# Nanobody substitutions against a bacterial HTH LysR-type domain-containing protein

Target sequence: MNKKLHIRSKIWIEDNRDRVVFGQGRLKILESIERNGSISAAARELRMSYRGVWGKIKATEERLGKKLLSRNVGGSSGGGSSGGGSSLTPFAMEIMKQFYRLRHDIQKDADTIFADLFSTHTKPDTFYNHKPGGGCNTLSGYSWCAR

Starting nanobody, numbered sequentially along the chain: DVQLVESGGGLVQAGGSLRLSCAASGFTSDILFSYWGRQAPGKGREWVSGISERGTTTAYASSVKGRFTISRDNAKNTLYLQMNNLKPEDTALYYCVKVAIVRDPSYGYPSPVDYWGQGTQVTVSS

Predicted complex (target, then binder):
């Protein structure tokens, strides 16, 4: 039997007071605002309350001291037809890009570490320990470590 | 082959206008956003203006707001920068950047990749 395992990671950024500054959830919010041009349209797409979306954005802005959104004059695409909309600031575009890179690079390193620590060769092991002394893996379902 | 080719730079007197173009080809990845940057002699790179992939959201550096307009033509796959009321301090090499999200099945998460044009020189004489 040949099983392949892989590792997944979940990351977010905190300030020095352990408050969430940015993460996957806020990334999805900014992506949705970019697609839709407004907080209320993003909230509908993400099935979140308007206050929930707004609160997460404001929390990040306050914790970073930088704006993520600027107000467009007019509607969701700009212009002057109906209520105001929102667009991403240059800072928002940059933090989204940096978070994509951070998430990708951490996952790449995690994959390498996982391959080094865990064999990709897997099969059911119905025997107890057969490994003599020396090199060890410390996880269940693989070789084991004498420690 | 991904290519970005800028054009429309040149020499112009203060108060004048130029329109820069950035023709893109060969992109098969999702574009997160596109922007114009500039680099004056002896200075670092400066972000100038950005636009969403759909063209519905734009943003500008404070130094150019009200004078520059970013736009795009999706049929021609071309990004534009209309520069009005040019000043000597606008003299720089102007370049377009597209930030693509490349999906590589080996890594599990998409990765941003910046694609840069070679740039077009804008020189504003006093």

All structures and binding effects described here are computed predictions, not measurements.

## CDR1 and CDR3 along the target's helical face

Round 1. What follows from changing binder leucine 32 to isoleucine and phenylalanine 33 to leucine, both in CDR1?

Prediction: The pair ranks far lower than the starting design, which remains the current lead. Originally, Leu32 rests against target Tyr100, and Phe33 against target Met93 and Lys97. The variant cannot be placed reliably on the target, so contacts offer no explanation.

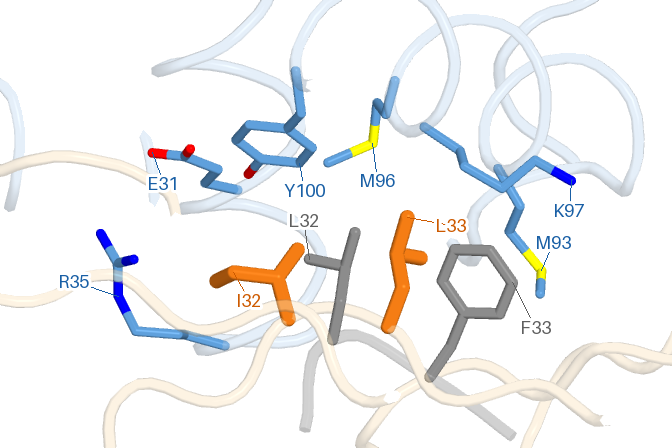
Leucine 32 to isoleucine and phenylalanine 33 to leucine near target Met93, Lys97 and Tyr100, with old side chains gray, new ones orange and target residues blue. Throughout, dashed lines are the polar contacts of just the one model drawn; only those that persist from model to model count as bonds in the text.

Round 2. How does CDR3 respond to tyrosine 109 to arginine with serine 111 to aspartate?

Prediction: These substitutions are expected to impair binding severely and are dropped. Tyr109 had hydrogen-bonded to the target's Ser9 backbone and touched its Arg103 and Gln107, while Ser111 met target His104. No dependable binding geometry emerges. An arginine near target Arg103 could be repelled, but that is conjecture.

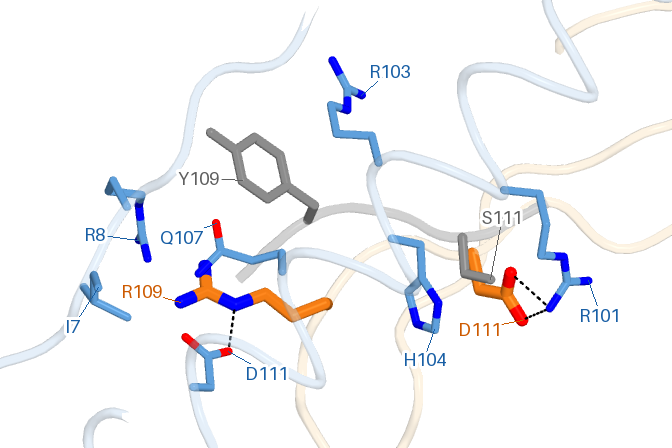
Tyrosine 109 to arginine and serine 111 to aspartate, with target Arg103, His104 and Gln107.

Round 3. What about tyrosine 109 to leucine with serine 111 to tyrosine?

Prediction: This pair outperforms the start in silico and becomes the current lead. Leu109 keeps the contact with target Gln107, giving up Arg103 and the Ser9 hydrogen bond. Tyr111 meets target His104, and binder Pro110 now reaches target Tyr100. A ring may cover histidine better than serine can, though neither substitution can be credited alone.

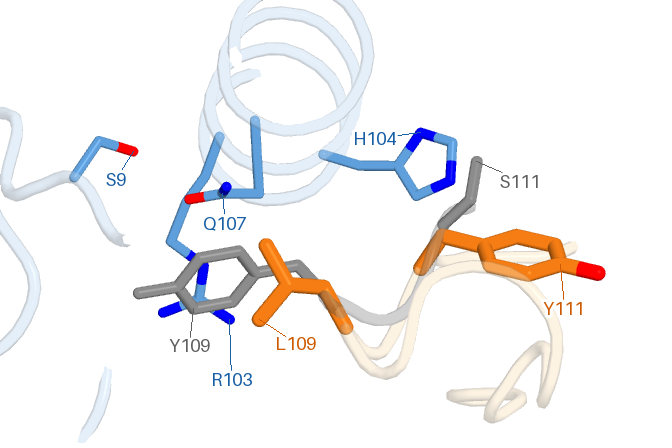
Tyrosine 109 to leucine and serine 111 to tyrosine, with target Ser9, Arg103, His104 and Gln107.

Round 4. What is the effect of valine 99 to glutamine in CDR3?

Prediction: It is predicted to destabilize the complex, so valine stays. Both side chains touch target Lys97. Binder Thr57 gains contact with target Leu88, but binder Asp114 loses a salt bridge to target Arg101. A compact nonpolar group may suit lysine's hydrocarbon stem better than a longer, polar one.

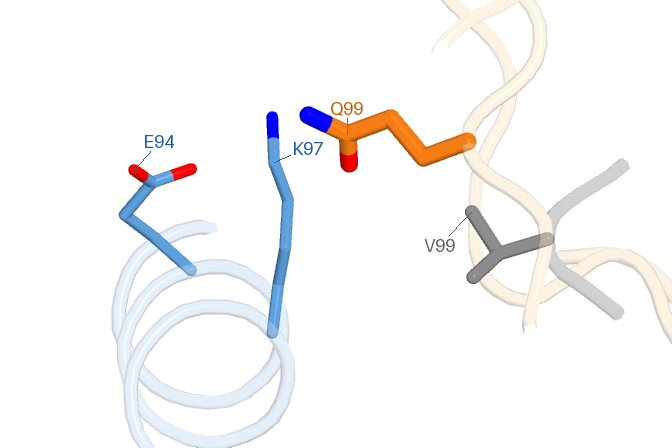
Valine 99 to glutamine, with target Glu94 and Lys97.

Round 5. How does phenylalanine 33 to tyrosine fare in CDR1?

Prediction: The variant ranks higher and takes over as the current lead. The ring stays against target Met93 and Lys97, leaves Glu34, Leu88 and Met96, and hydrogen-bonds to Glu94 through its new hydroxyl.

The nanobody also shifts. Its Leu32 trades target Tyr100 for Lys97, its Arg54 reaches target Glu34, and its Thr57 leaves target Ser87 and bonds to the Leu88 backbone. Framework Trp47 parts from target Pro90. The hydroxyl plausibly anchors this arrangement.

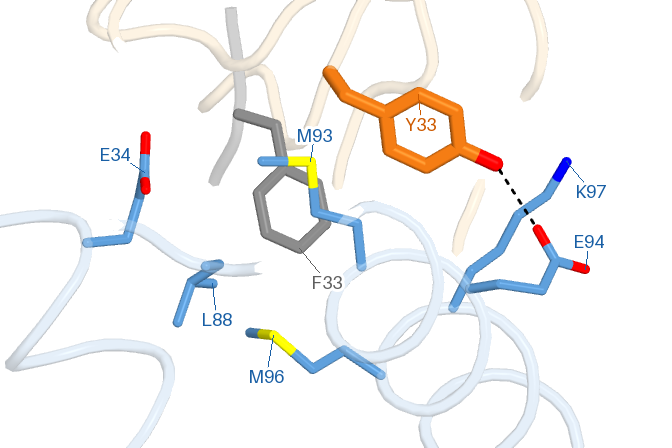
Phenylalanine 33 to tyrosine, with target Met93, Glu94 and Lys97.

## CDR3 beside target Tyr100 and His104

Round 6. What happens with tyrosine 111 to phenylalanine?

Prediction: The ranking is essentially unchanged, and Tyr111 is retained. Either ring lies against target His104, suggesting that the hydroxyl contributes little here. A new hydrogen bond from binder Arg103 to target Tyr100 brings no evident net gain.

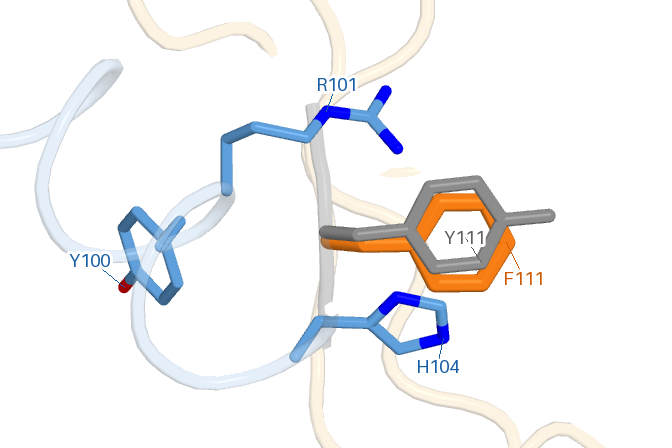
Tyrosine 111 to phenylalanine, with target Tyr100, Arg101 and His104.

Round 7. And next door, with proline 110 to tyrosine?

Prediction: The two designs perform alike in silico, so the current lead keeps proline. Both residues contact target Tyr100, and binder Asp104 now also touches target His104. Extra aromatic surface at 110 apparently adds little.

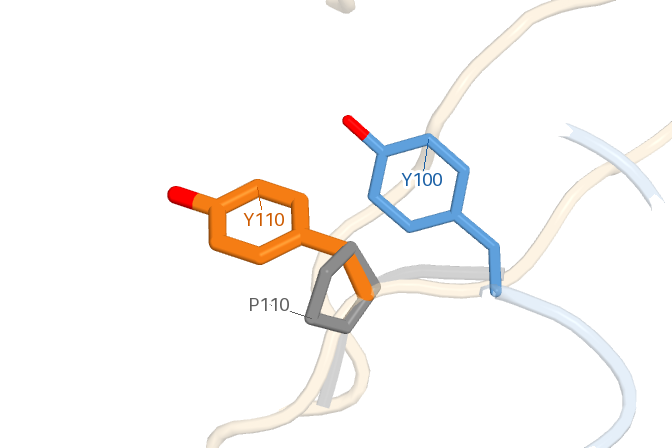
Proline 110 to tyrosine, with target Tyr100.

## CDR1 near target Lys97 and the CDR3 rim

Round 8. What comes of leucine 32 to phenylalanine in CDR1 with isoleucine 101 to valine in CDR3?

Prediction: The combination underperforms in silico and is set aside. Leu32 lies against target Met96 and Lys97, whereas Phe32 meets Met93 and Met96. The shorter Val101 only grazes target Tyr100, which isoleucine had contacted fully. Despite gains elsewhere, binder Tyr33 loses target Glu94 and Lys97, and binder Arg54 loses target Glu34. Either substitution could be responsible.

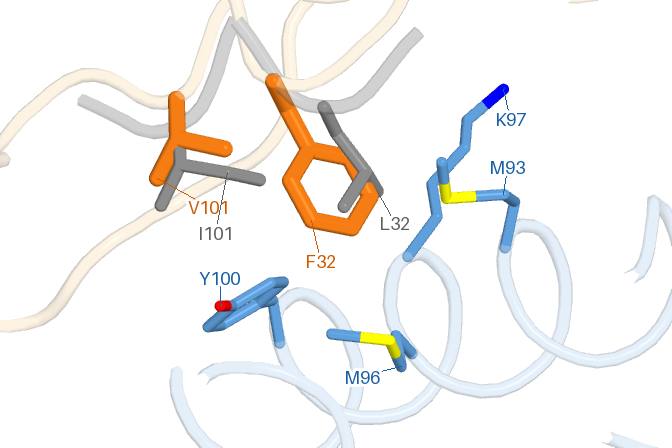
Leucine 32 to phenylalanine and isoleucine 101 to valine, with target Met93, Met96, Lys97 and Tyr100.

Round 9. What does leucine 32 to isoleucine do alone?

Prediction: It is predicted to destabilize the complex greatly, and leucine stays. Ile32 loses target Met96 and Lys97 and merely brushes Met93. Binder Trp47 regains target Pro90, but binder Tyr33 loses target Lys97 and binder Thr57 leaves target Thr89 and Pro90. The isomers are similarly hydrophobic, so shape is the likely cause: isoleucine branches closer to the backbone. This may also have contributed in round 1.

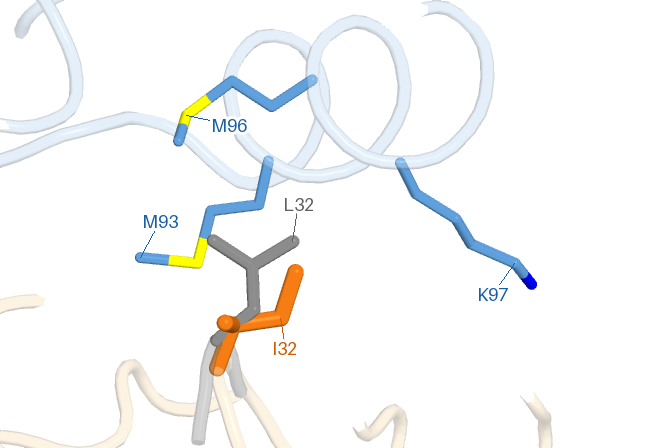
Leucine 32 to isoleucine, with target Met93, Met96 and Lys97.

Round 10. Where does tyrosine 107 to serine, in CDR3, leave the design?

Prediction: Serine is predicted to improve binding and joins the current lead. Tyr107 had leaned on target Lys108 and Asp111, while Ser107 only skims target Arg8, His104, Gln107 and Asp111. Binder Asp104 gains contact with target His104. Removing a bulky ring from this polar rim may let the loop settle more comfortably.

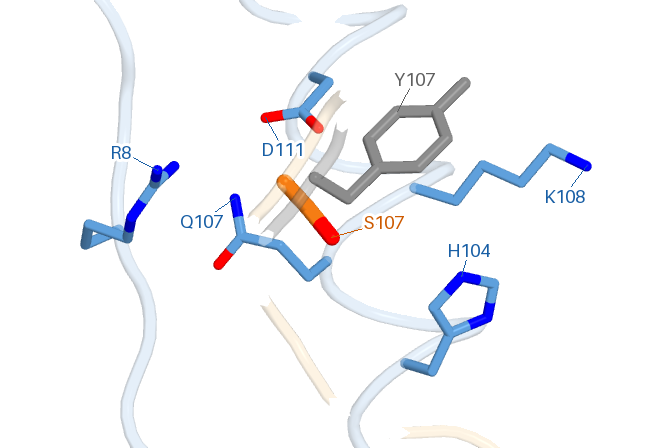
Tyrosine 107 to serine, with target Arg8, His104, Gln107, Lys108 and Asp111.

Round 11. What if tyrosine 33 to phenylalanine is now applied?

Prediction: The reversal ranks lower, so Tyr33 remains. Phenylalanine still touches target Met93 and Lys97 but cannot hydrogen-bond to Glu94. With no other contact changing, that bond is the likeliest source of tyrosine's advantage.

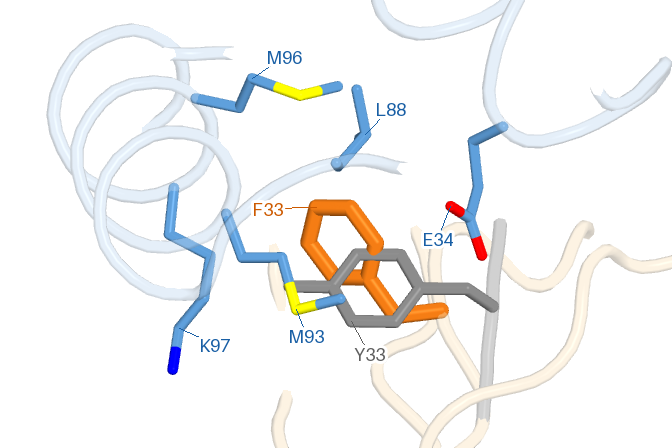
Tyrosine 33 to phenylalanine, with the old binder laid onto the new pose, near target Met93 and Lys97.

## Across the interface from target Pro90 to Lys108

Round 12. What results from alanine 59 to proline in CDR2 with proline 110 to glycine in CDR3?

Prediction: Together they are predicted to stabilize the complex, and both enter the current lead. Pro59 keeps alanine's contact with target Pro90. Gly110 gives up proline's packing against target Tyr100, only lightly touching it, Arg103 and His104. In CDR2, Ser52 reaches target Met93, and the backbones of Glu53 and Arg54 hydrogen-bond to target Glu34. Proline may stiffen CDR2 while glycine frees CDR3, but their contributions cannot be separated.

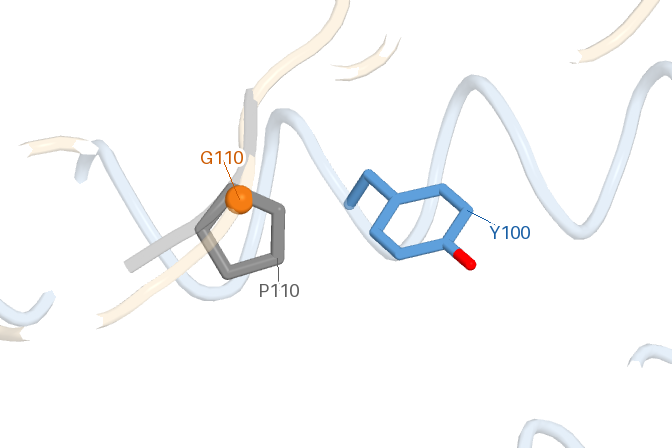
Proline 110 to glycine, with target Tyr100.

Round 13. How does serine 107 to aspartate compare?

Prediction: It leaves expected binding about the same, and serine is kept. Where serine made only glancing contacts, Asp107 rests against target Gln107 and forms a salt bridge with target Lys108, which also bonds to binder Ser106. However, it sits close to the negative target Asp111, so attraction and repulsion may cancel.

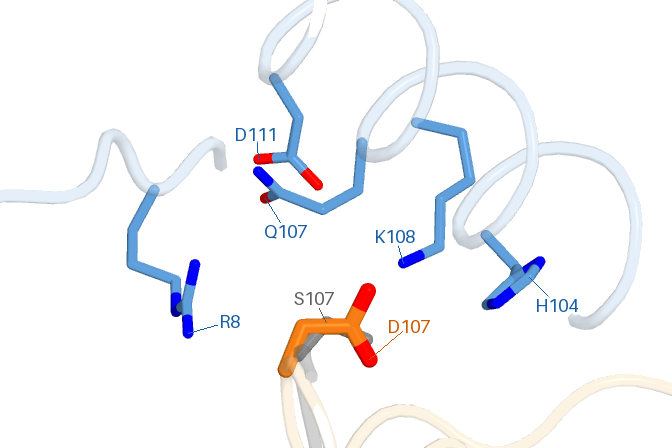
Serine 107 to aspartate, with target Gln107, Lys108 and Asp111.

Round 14. What is the result of leucine 109 to tryptophan with glycine 110 to proline?

Prediction: The design underperforms badly in silico, and neither substitution is adopted. Leu109 contacts target Arg103, His104 and Gln107, whereas Trp109 keeps only Gln107 and adds Arg8. Pro110 returns to target Tyr100. Farther away, binder Ser52 loses target Met93, and binder Thr57 trades target Pro90 for Ser87. A large ring beside a rigid proline may misalign the nanobody, though tryptophan is not tested alone.

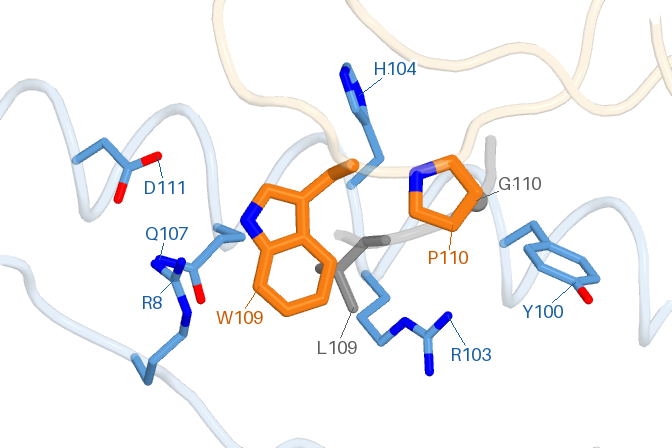
Leucine 109 to tryptophan and glycine 110 to proline, with target Arg8, Tyr100, Arg103, His104 and Gln107.

Round 15. How does CDR2 take proline 59 to asparagine?

Prediction: Binding is predicted to be impaired, so proline stays. Asn59 exchanges the contact with target Pro90 for a hydrogen bond to the Leu88 backbone, and the nanobody moves. Although other hydrogen bonds form, binder Leu32 and Tyr33 lose target Lys97, and Tyr33 loses its Glu94 bond. A small nonpolar residue seems better suited to facing Pro90.

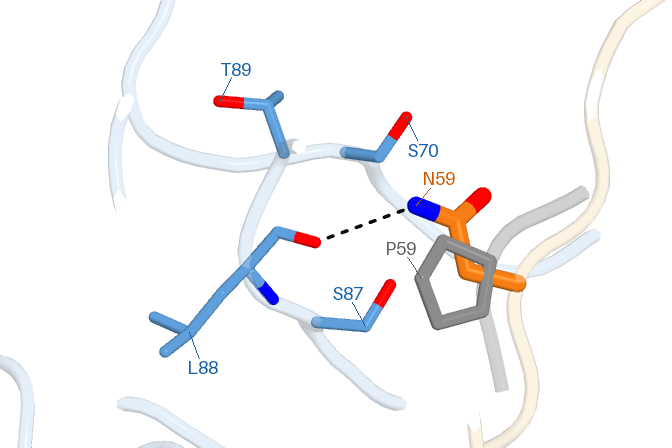
Proline 59 to asparagine, with the old binder laid onto the new pose, near target Ser87, Leu88 and Thr89.

Round 16. What does tyrosine 33 to phenylalanine do in the present background?

Prediction: Phenylalanine again ranks lower and is not carried forward. The ring keeps target Met93 and Lys97 but lacks the Glu94 bond. This time the nanobody shifts, making some new contacts while its Ser52 leaves target Met93 and its Arg54 leaves target Glu34. The hydroxyl may therefore help position CDR2 as well.

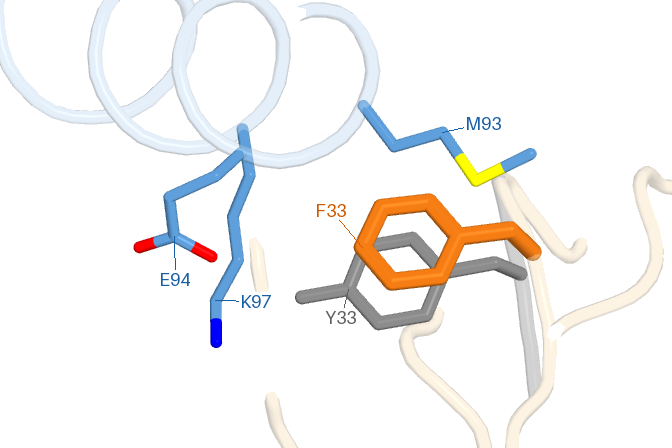
Tyrosine 33 to phenylalanine, with target Met93, Glu94 and Lys97.

Round 17. What follows from isoleucine 101 to tryptophan in CDR3?

Prediction: A large destabilization of the complex is predicted, and isoleucine remains. Trp101 still meets target Tyr100, but the nanobody is displaced. Its Trp47 and Asp114 gain packing against target Pro90 and Lys97, respectively, while its Leu32, Ser52 and Glu53 lose target Lys97, Met93 and Glu34. The indole ring is probably too bulky for this spot.

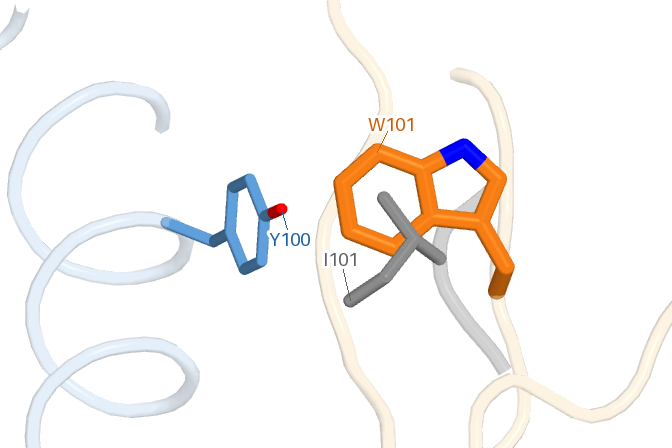
Isoleucine 101 to tryptophan, with target Tyr100.

## The whole interface

The best design is the current lead from round 12, carrying Tyr33, Pro59, Ser107, Leu109, Gly110 and Tyr111. It ranks far higher than the start, and its interface is predicted with confidence.

Final sequence: DVQLVESGGGLVQAGGSLRLSCAASGFTSDILYSYWGRQAPGKGREWVSGISERGTTTPYASSVKGRFTISRDNAKNTLYLQMNNLKPEDTALYYCVKVAIVRDPSSGLGYPVDYWGQGTQVTVSS

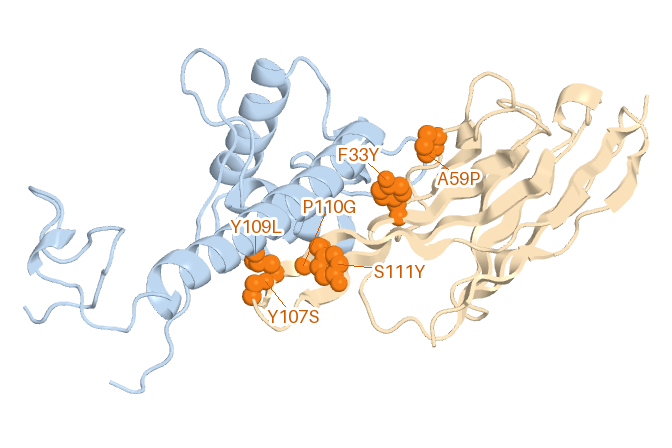
The whole final complex, with the target pale blue, the binder pale orange and side chains that differ from the start as orange spheres.

Against the target's Met93 to Lys97 stretch, the predictions favor leucine at binder position 32 and tyrosine at 33, whose hydroxyl reaches target Glu94. Binder Val99 and Asp114 give target Lys97 a nonpolar neighbor and a salt bridge. Target Tyr100 appears to suit a medium aliphatic residue such as binder Ile101.

Around target His104, the favored CDR3 has leucine at 109 together with an aromatic ring at 111, and a small polar residue at 107. Glycine at 110 is favored in combination with Pro59, which faces target Pro90. CDR2 completes the modelled interface with hydrogen bonds to target Glu34 and the Ser86 to Leu88 strand.

The predictions argue against isoleucine at binder position 32, removing the hydroxyl at 33, polar amides at 59 or 99, and tryptophan at 101. They also disfavor the binder pairs Phe32 with Val101, Arg109 with Asp111, and Trp109 with Pro110.